# Side-chain substitutions in a nanobody against ribosome hibernation promoting factor

The target is ribosome hibernation promoting factor.

Target sequence: MPIQHREMFVQIEINYRNMDKTDAINAHIEQELEAAIGRFADRLTRVEVHLSDENAGKSGPDDKRVMFEARPRGMDPLVVEAKDEDMYKAISDAAGKLRRILTTRFEKADAF

Starting nanobody, numbered sequentially along the chain: EVKLVESGGGLVQPGGSLRLSCAASGFAVSTYFMGWYRQTPGKQRDLVADIHNKGEIYYGDSVKGRFTISRDNTKNTVYLQMNSLKPEDTAVYYCARLGIVGGLLVPYWGQGTQVTVSS

Every structure and binding outcome here is a computed prediction, not a measurement.

## CDR2 and CDR3 side chains

The first candidate changes lysine 54 to arginine in the binder's CDR2 loop and, modelled in complex with the target, is seemingly a weaker binder. Lys54 forms a salt bridge with target Glu32 and rests against Ala35 on the same helix. Arginine keeps the bridge but loses the Ala35 contact, perhaps because its broad guanidinium group fits less well. The starting design remains the parent.

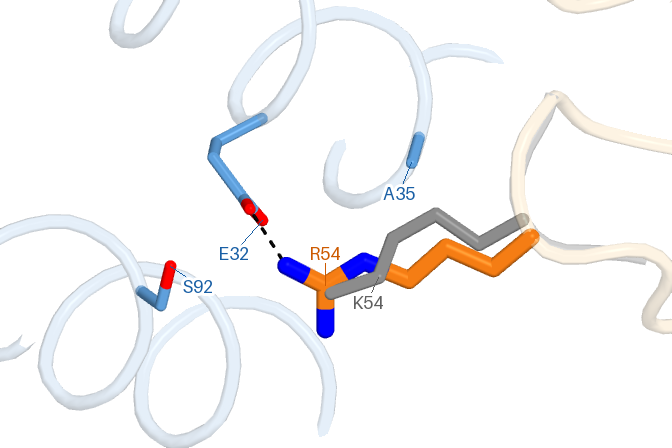
Lysine 54 to arginine, with the old side chain gray, the new one orange, and target Glu32, Ala35 and Ser92 blue. In every panel, a dashed line is a polar contact in that particular model; the description keeps to bonds found in a majority of the models.

Here's what valine 106 to tryptophan, in CDR3, does to this binder: it lowers predicted affinity. Val106 lies against Phe9 in a target loop, and tryptophan reaches both Phe9 and His5. The added contact does not explain the decline, and valine stays.

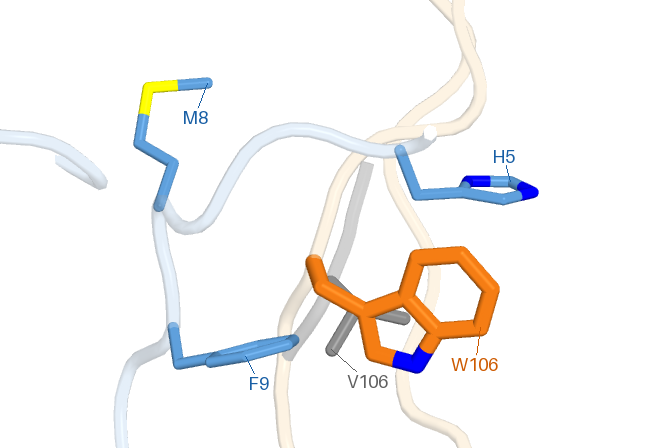
Valine 106 to tryptophan, beside target His5, Met8 and Phe9.

## Packing along the target's helix, strand and loops

For phenylalanine 33 to glutamine with leucine 104 to valine, predicted binding to the target is far lower. In the parent, Phe33 of CDR1 covers target Gly38 and Arg39, while Leu104 of CDR3 meets Gln11 on the target's strand. The candidate cannot be placed reliably, so its contacts are unknown, and this pair alone cannot show which substitution is responsible.

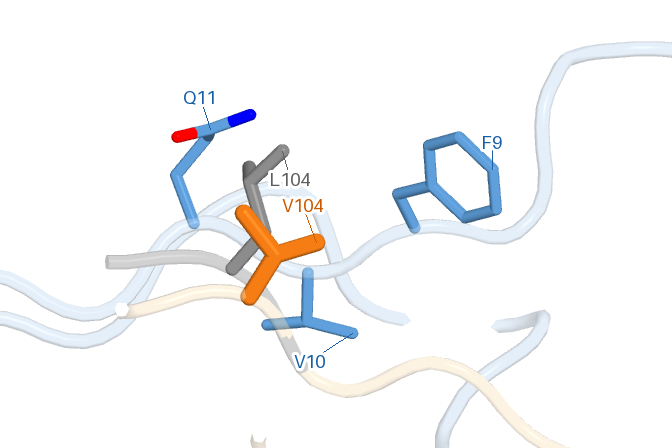
Leucine 104 to valine, beside target Phe9, Val10 and Gln11.

The candidate combining tyrosine 58 to glycine and valine 106 to glycine is, as modelled, seemingly a weaker binder. Tyr58 in CDR2 leans on target Arg39, and Val106 on target Phe9; the glycines only graze these partners. Binder Asp50 gains a salt bridge with Arg39, and binder Trp109 reaches target Gln4, but these gains apparently fall short. The parent is retained.

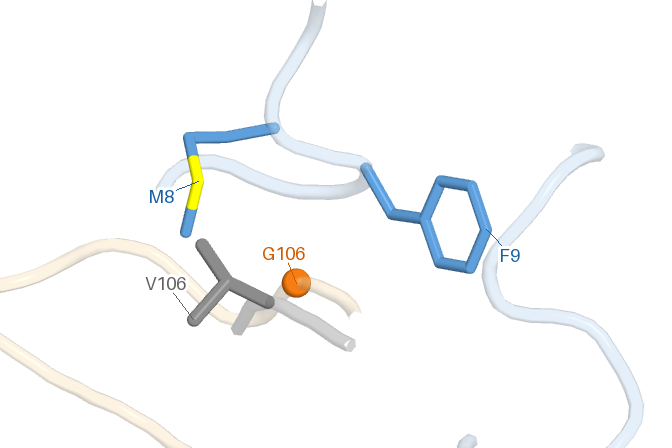
Valine 106 to glycine, beside target Met8 and Phe9.

Here's what phenylalanine 33 to glutamine does alone: it sharply lowers predicted affinity. Where the ring packed against target Gly38 and Arg39, glutamine merely brushes the surface. The binder shifts, its Leu105 reaching target Ala41 and its Ile100 leaving target Leu33. Glycine exposes backbone that a flat ring can cover, which a flexible, polar side chain probably does poorly. This substitution could by itself account for the earlier loss seen alongside Val104.

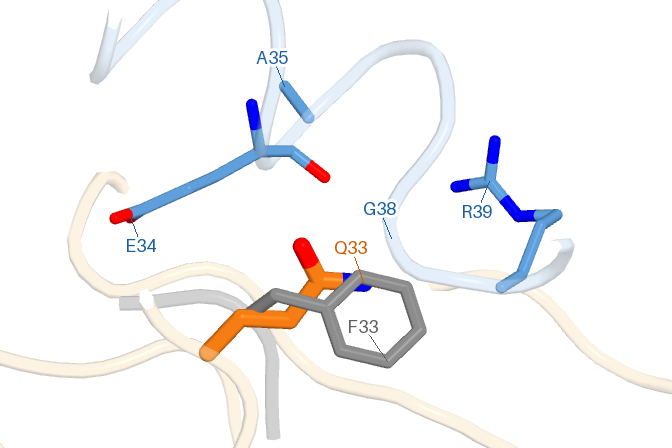
Phenylalanine 33 to glutamine, beside target Glu34, Ala35, Gly38 and Arg39.

For isoleucine 100 to tyrosine, in CDR3, computed binding is far lower. Ile100 nestles between the target's strand and helix, touching Ile12, Glu30, Leu33 and Glu34, and its backbone hydrogen-bonds to Glu34. No dependable pose emerges with tyrosine. Its long, rigid side chain may be too large for the site, although no modelled contacts confirm this.

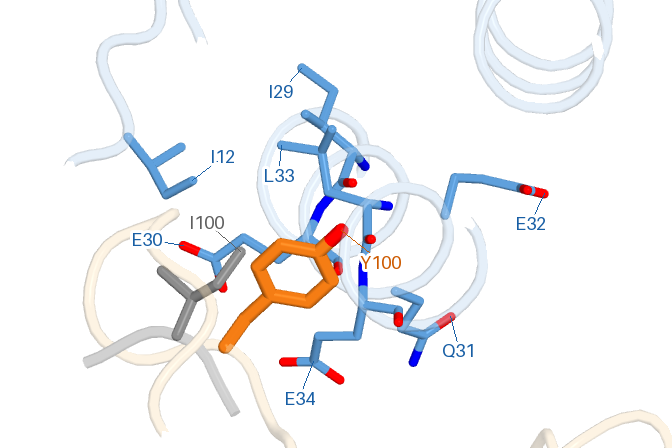
Isoleucine 100 to tyrosine, laid onto the parent's pose near target Ile12, Glu30, Leu33 and Glu34.

## Around target Arg39 and Met8

The tyrosine 58 to glycine candidate, modelled in complex with the target, is seemingly a stronger binder. Removing the ring gives up its packing against target Arg39, but binder Asp50 again forms a salt bridge with that arginine. The likely reading is that tyrosine keeps the two charges apart. The comparison also points to Gly106 as the costly half of the earlier glycine pair. This candidate becomes the parent.

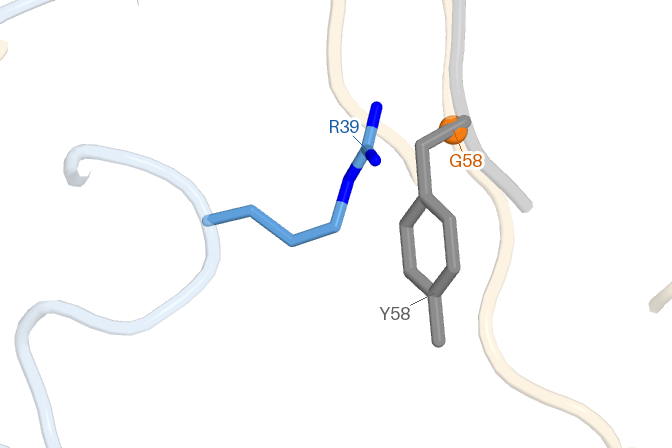
Tyrosine 58 to glycine, beside target Arg39.

Here's what phenylalanine 33 to tyrosine does to the new parent: it lowers expected affinity. The ring still covers target Gly38 and Arg39 and now touches Glu34, while binder Lys54 slips off target Ala35. The loss is milder than with glutamine, suggesting that the ring is valuable but a hydroxyl, which is costly to strip of water, suits the site poorly.

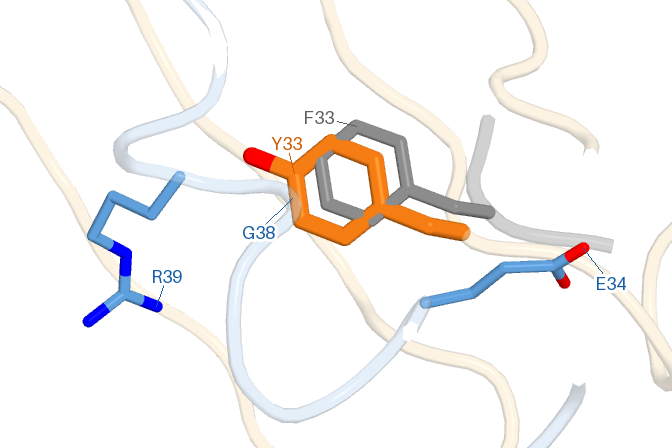
Phenylalanine 33 to tyrosine, beside target Glu34, Gly38 and Arg39.

For proline 107 to isoleucine, in CDR3, predicted binding is far lower. Pro107 sits against target Met8, whereas isoleucine makes a backbone-to-backbone hydrogen bond with target Glu7. The binder's framework Tyr37 also loses Met8, and its Asn53 and Lys54 lose contacts with target Gln31 and Ala35. Proline restricts backbone rotation, so it may hold CDR3 in a shape that keeps Met8 enclosed.

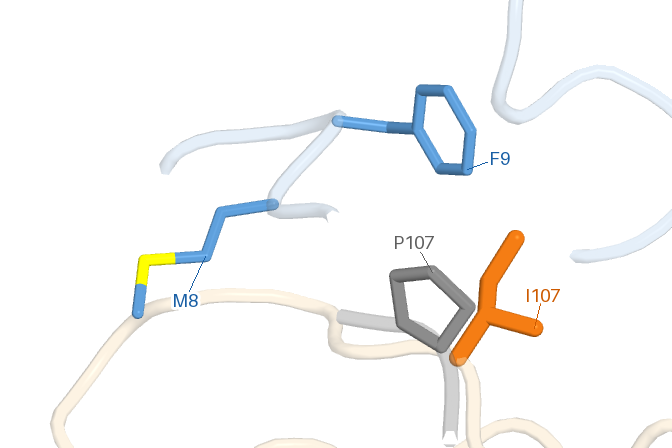
Proline 107 to isoleucine, beside target Met8 and Phe9.

## The loops facing the target helix

With asparagine 53 to aspartate and glycine 99 to threonine, the modelled candidate is seemingly a much weaker binder. In the parent, Asn53 hydrogen-bonds to the backbone of target Gln31 and Ala35, and Gly99 skims target Glu34. The candidate adopts a different pose, in which neither new residue keeps a consistent contact. Aspartate may be repelled by the acidic helix, or threonine may distort CDR3; the two effects cannot be separated.

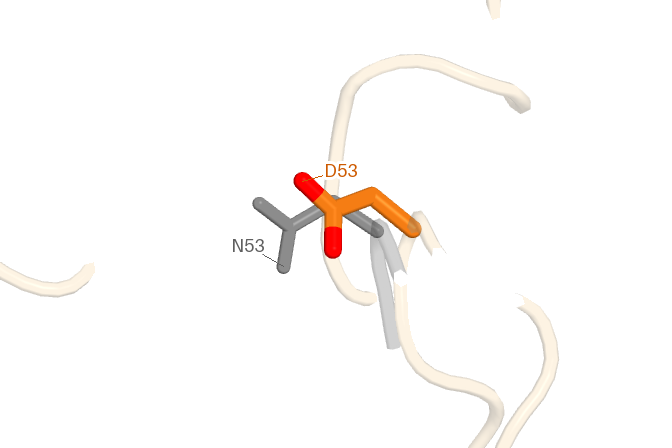
Asparagine 53 to aspartate, with the parent laid onto the new pose and no target residue near enough to draw.

Here's what phenylalanine 33 to leucine and histidine 52 to valine do together: they greatly lower predicted affinity. Leu33 retains target Gly38 but loses Arg39. Val52, in CDR2, touches target Ala35 as histidine did, while binder Asn53 and Lys54 lose their contacts with Gln31 and Ala35, respectively. The result fits a preference for a ring at position 33, though valine may share the cost.

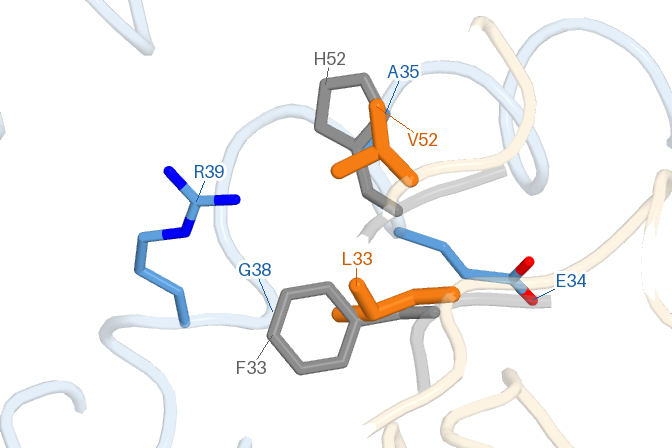
Phenylalanine 33 to leucine and histidine 52 to valine, beside target Glu34, Ala35, Gly38 and Arg39.

For phenylalanine 33 to glutamate with proline 107 to leucine, computed binding is far lower. The substitutions replace the ring over target Gly38 and Arg39 and the proline against target Met8, and no trustworthy pose results. Glutamate could in principle pair with Arg39, but it would also lie near target Glu34. Both binder positions have proved sensitive singly, so either could be responsible.

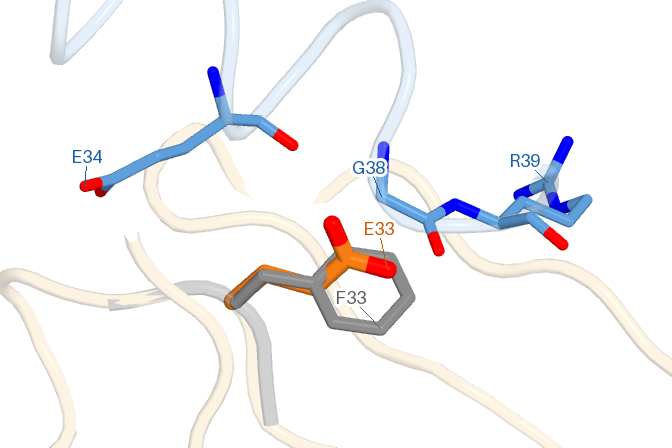
Phenylalanine 33 to glutamate, laid onto the parent's pose near target Glu34, Gly38 and Arg39.

The candidate with tyrosine 32 to arginine and histidine 52 to asparagine, modelled on the target, is seemingly a stronger binder. Tyr32 in CDR1 hardly reaches target Glu34, whereas arginine forms a salt bridge with it. Asn52 preserves the packing against target Ala35 and adds a hydrogen bond to its backbone. Binder Phe33 gains packing and a backbone hydrogen bond with Glu34, and binder Glu56 settles against target Arg99.

In exchange, binder Asn53, Lys54 and Ile100 lose contacts with target Gln31, Ala35 and Leu33, respectively, so such losses alone need not weaken a design. Better charge and hydrogen-bond matching plausibly explains the gain, although neither substitution is tested alone. Both join Gly58 in the new parent.

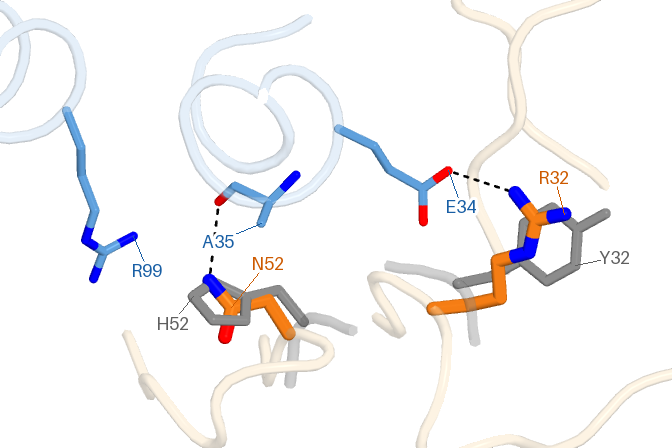
Histidine 52 to asparagine and tyrosine 32 to arginine, with target Glu34, Ala35 and Arg99.

## The CDR2 backbone beside target Arg39

Here's what tyrosine 59 to histidine does to this binder: it leaves predicted affinity about unchanged. Tyr59 hydrogen-bonds through its backbone to target Arg39, while histidine has no persistent target contact. That bond appears to contribute little, and the parent is kept.

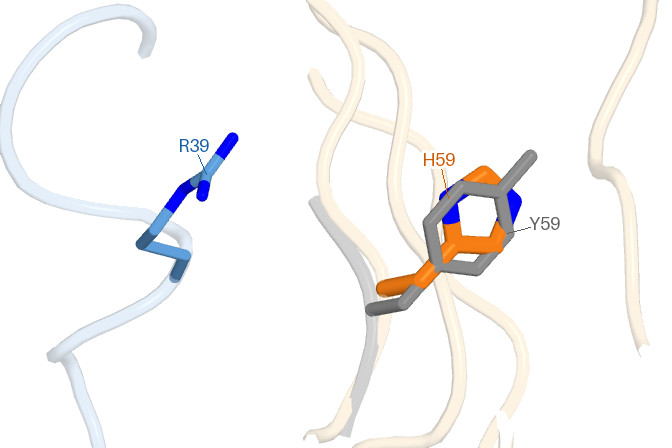
Tyrosine 59 to histidine, with target Arg39.

For tyrosine 59 to arginine, expected binding is roughly steady. This time the backbone hydrogen bond to target Arg39 survives. Three quite different side chains thus perform alike, probably because none engages the target directly. Tyr59 stays.

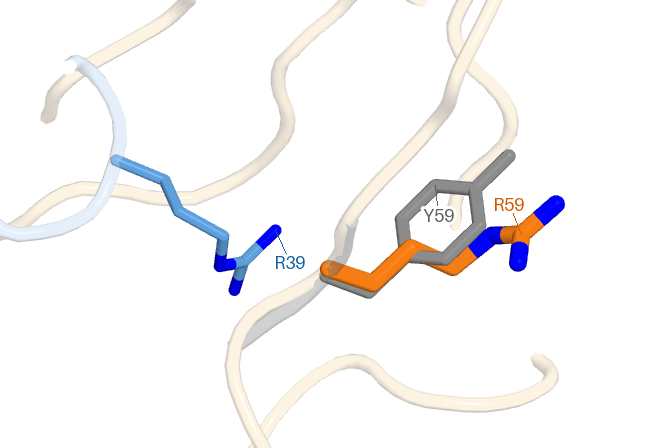
Tyrosine 59 to arginine, with target Arg39.

## CDR2 and CDR3 against the helical surface

The isoleucine 100 to histidine candidate, modelled in complex, is seemingly no different as a binder. In the current parent, Ile100 rests only on target Glu30. Histidine keeps that contact and hydrogen-bonds to Glu34 and the Glu30 backbone. Meanwhile, binder Pro107 gains target Phe9, and Leu105 loses its packing against target Val10. The smaller ring may fit where tyrosine did not, though the parents differ, and its new bonds may only repay the cost of shedding water. Isoleucine is retained.

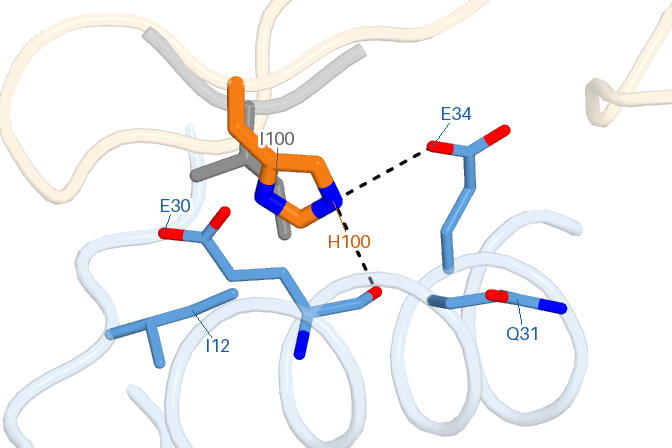
Isoleucine 100 to histidine, beside target Ile12, Glu30, Gln31 and Glu34.

Here's what glutamate 56 to aspartate and glycine 99 to asparagine do: they keep predicted affinity about the same. The shorter Asp56 still touches target Arg99 but loses the salt bridge. Binder Asn99, like glycine, only skims target Glu34, and binder Lys54 regains target Ala35. Either the bridge is worth little or other changes offset its loss. Neither substitution is carried forward.

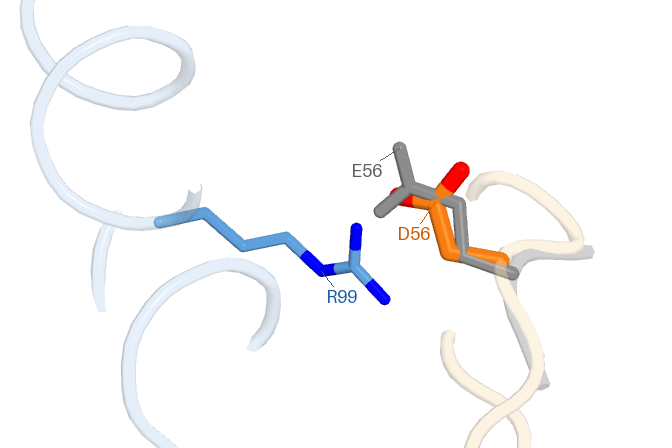
Glutamate 56 to aspartate, beside target Arg99.

For asparagine 53 to phenylalanine with leucine 98 to valine, computed binding is essentially steady. Asn53 scarcely meets the helix in this parent, whereas phenylalanine spreads over target Gln31, Glu32 and Ala35. The shorter Val98 gives up most of leucine's packing against target Glu34 and Gly38. Binder Thr31 gains a backbone hydrogen bond to Gln31, Ile100 regains target Leu33, and a backbone bond to Glu34 passes from binder Phe33 to Ile100. Gains and losses may cancel, and the parent stands.

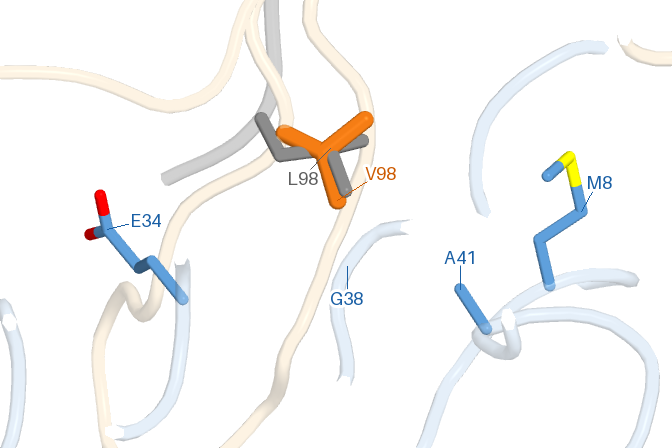
Leucine 98 to valine, with target Met8, Glu34, Gly38 and Ala41.

## The whole interface

The best-ranked design carries tyrosine 32 to arginine, histidine 52 to asparagine and tyrosine 58 to glycine. It is predicted to bind far better than the starting design, with a confidently modelled interface.

Its sequence is: EVKLVESGGGLVQPGGSLRLSCAASGFAVSTRFMGWYRQTPGKQRDLVADINNKGEIGYGDSVKGRFTISRDNTKNTVYLQMNSLKPEDTAVYYCARLGIVGGLLVPYWGQGTQVTVSS

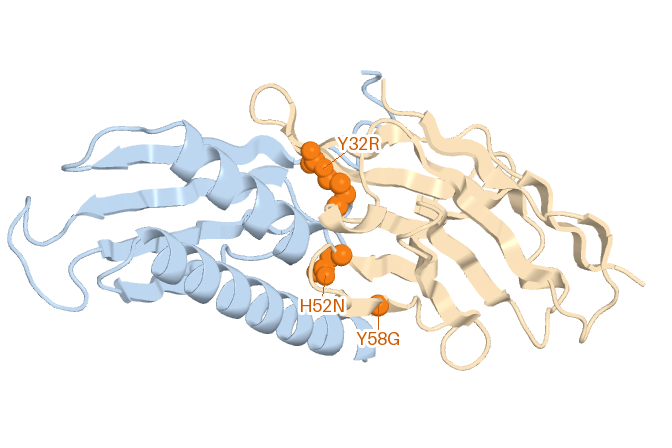
The whole final complex, with the target pale blue, the binder pale orange and the side chains that differ from the start as orange spheres.

Along the target's acidic helix, the predictions favor positive and hydrogen-bonding binder residues. Arg32 pairs with target Glu34, Lys54 pairs with Glu32, and Asn52 bonds to the Ala35 backbone, though Arg32 and Asn52 are supported only as a pair. At the helix end, they favor phenylalanine at binder position 33, covering target Gly38 and Arg39, and glycine at 58, which appears to let binder Asp50 reach Arg39.

On the target's strand, binder Gly103 and Leu105 pair backbone to backbone with Ile12 and Val10, while binder Tyr37, Pro107 and Trp109 surround nearby Met8. In this part of CDR3, the predictions favor proline at 107, and the medium-sized valine over tryptophan or glycine at 106.

They disfavor replacing Phe33 or Pro107, and placing tyrosine at 100 or arginine at 54. Position 59 tolerates varied side chains, and 100 accepts histidine, but added contacts alone are no assurance of stronger predicted binding.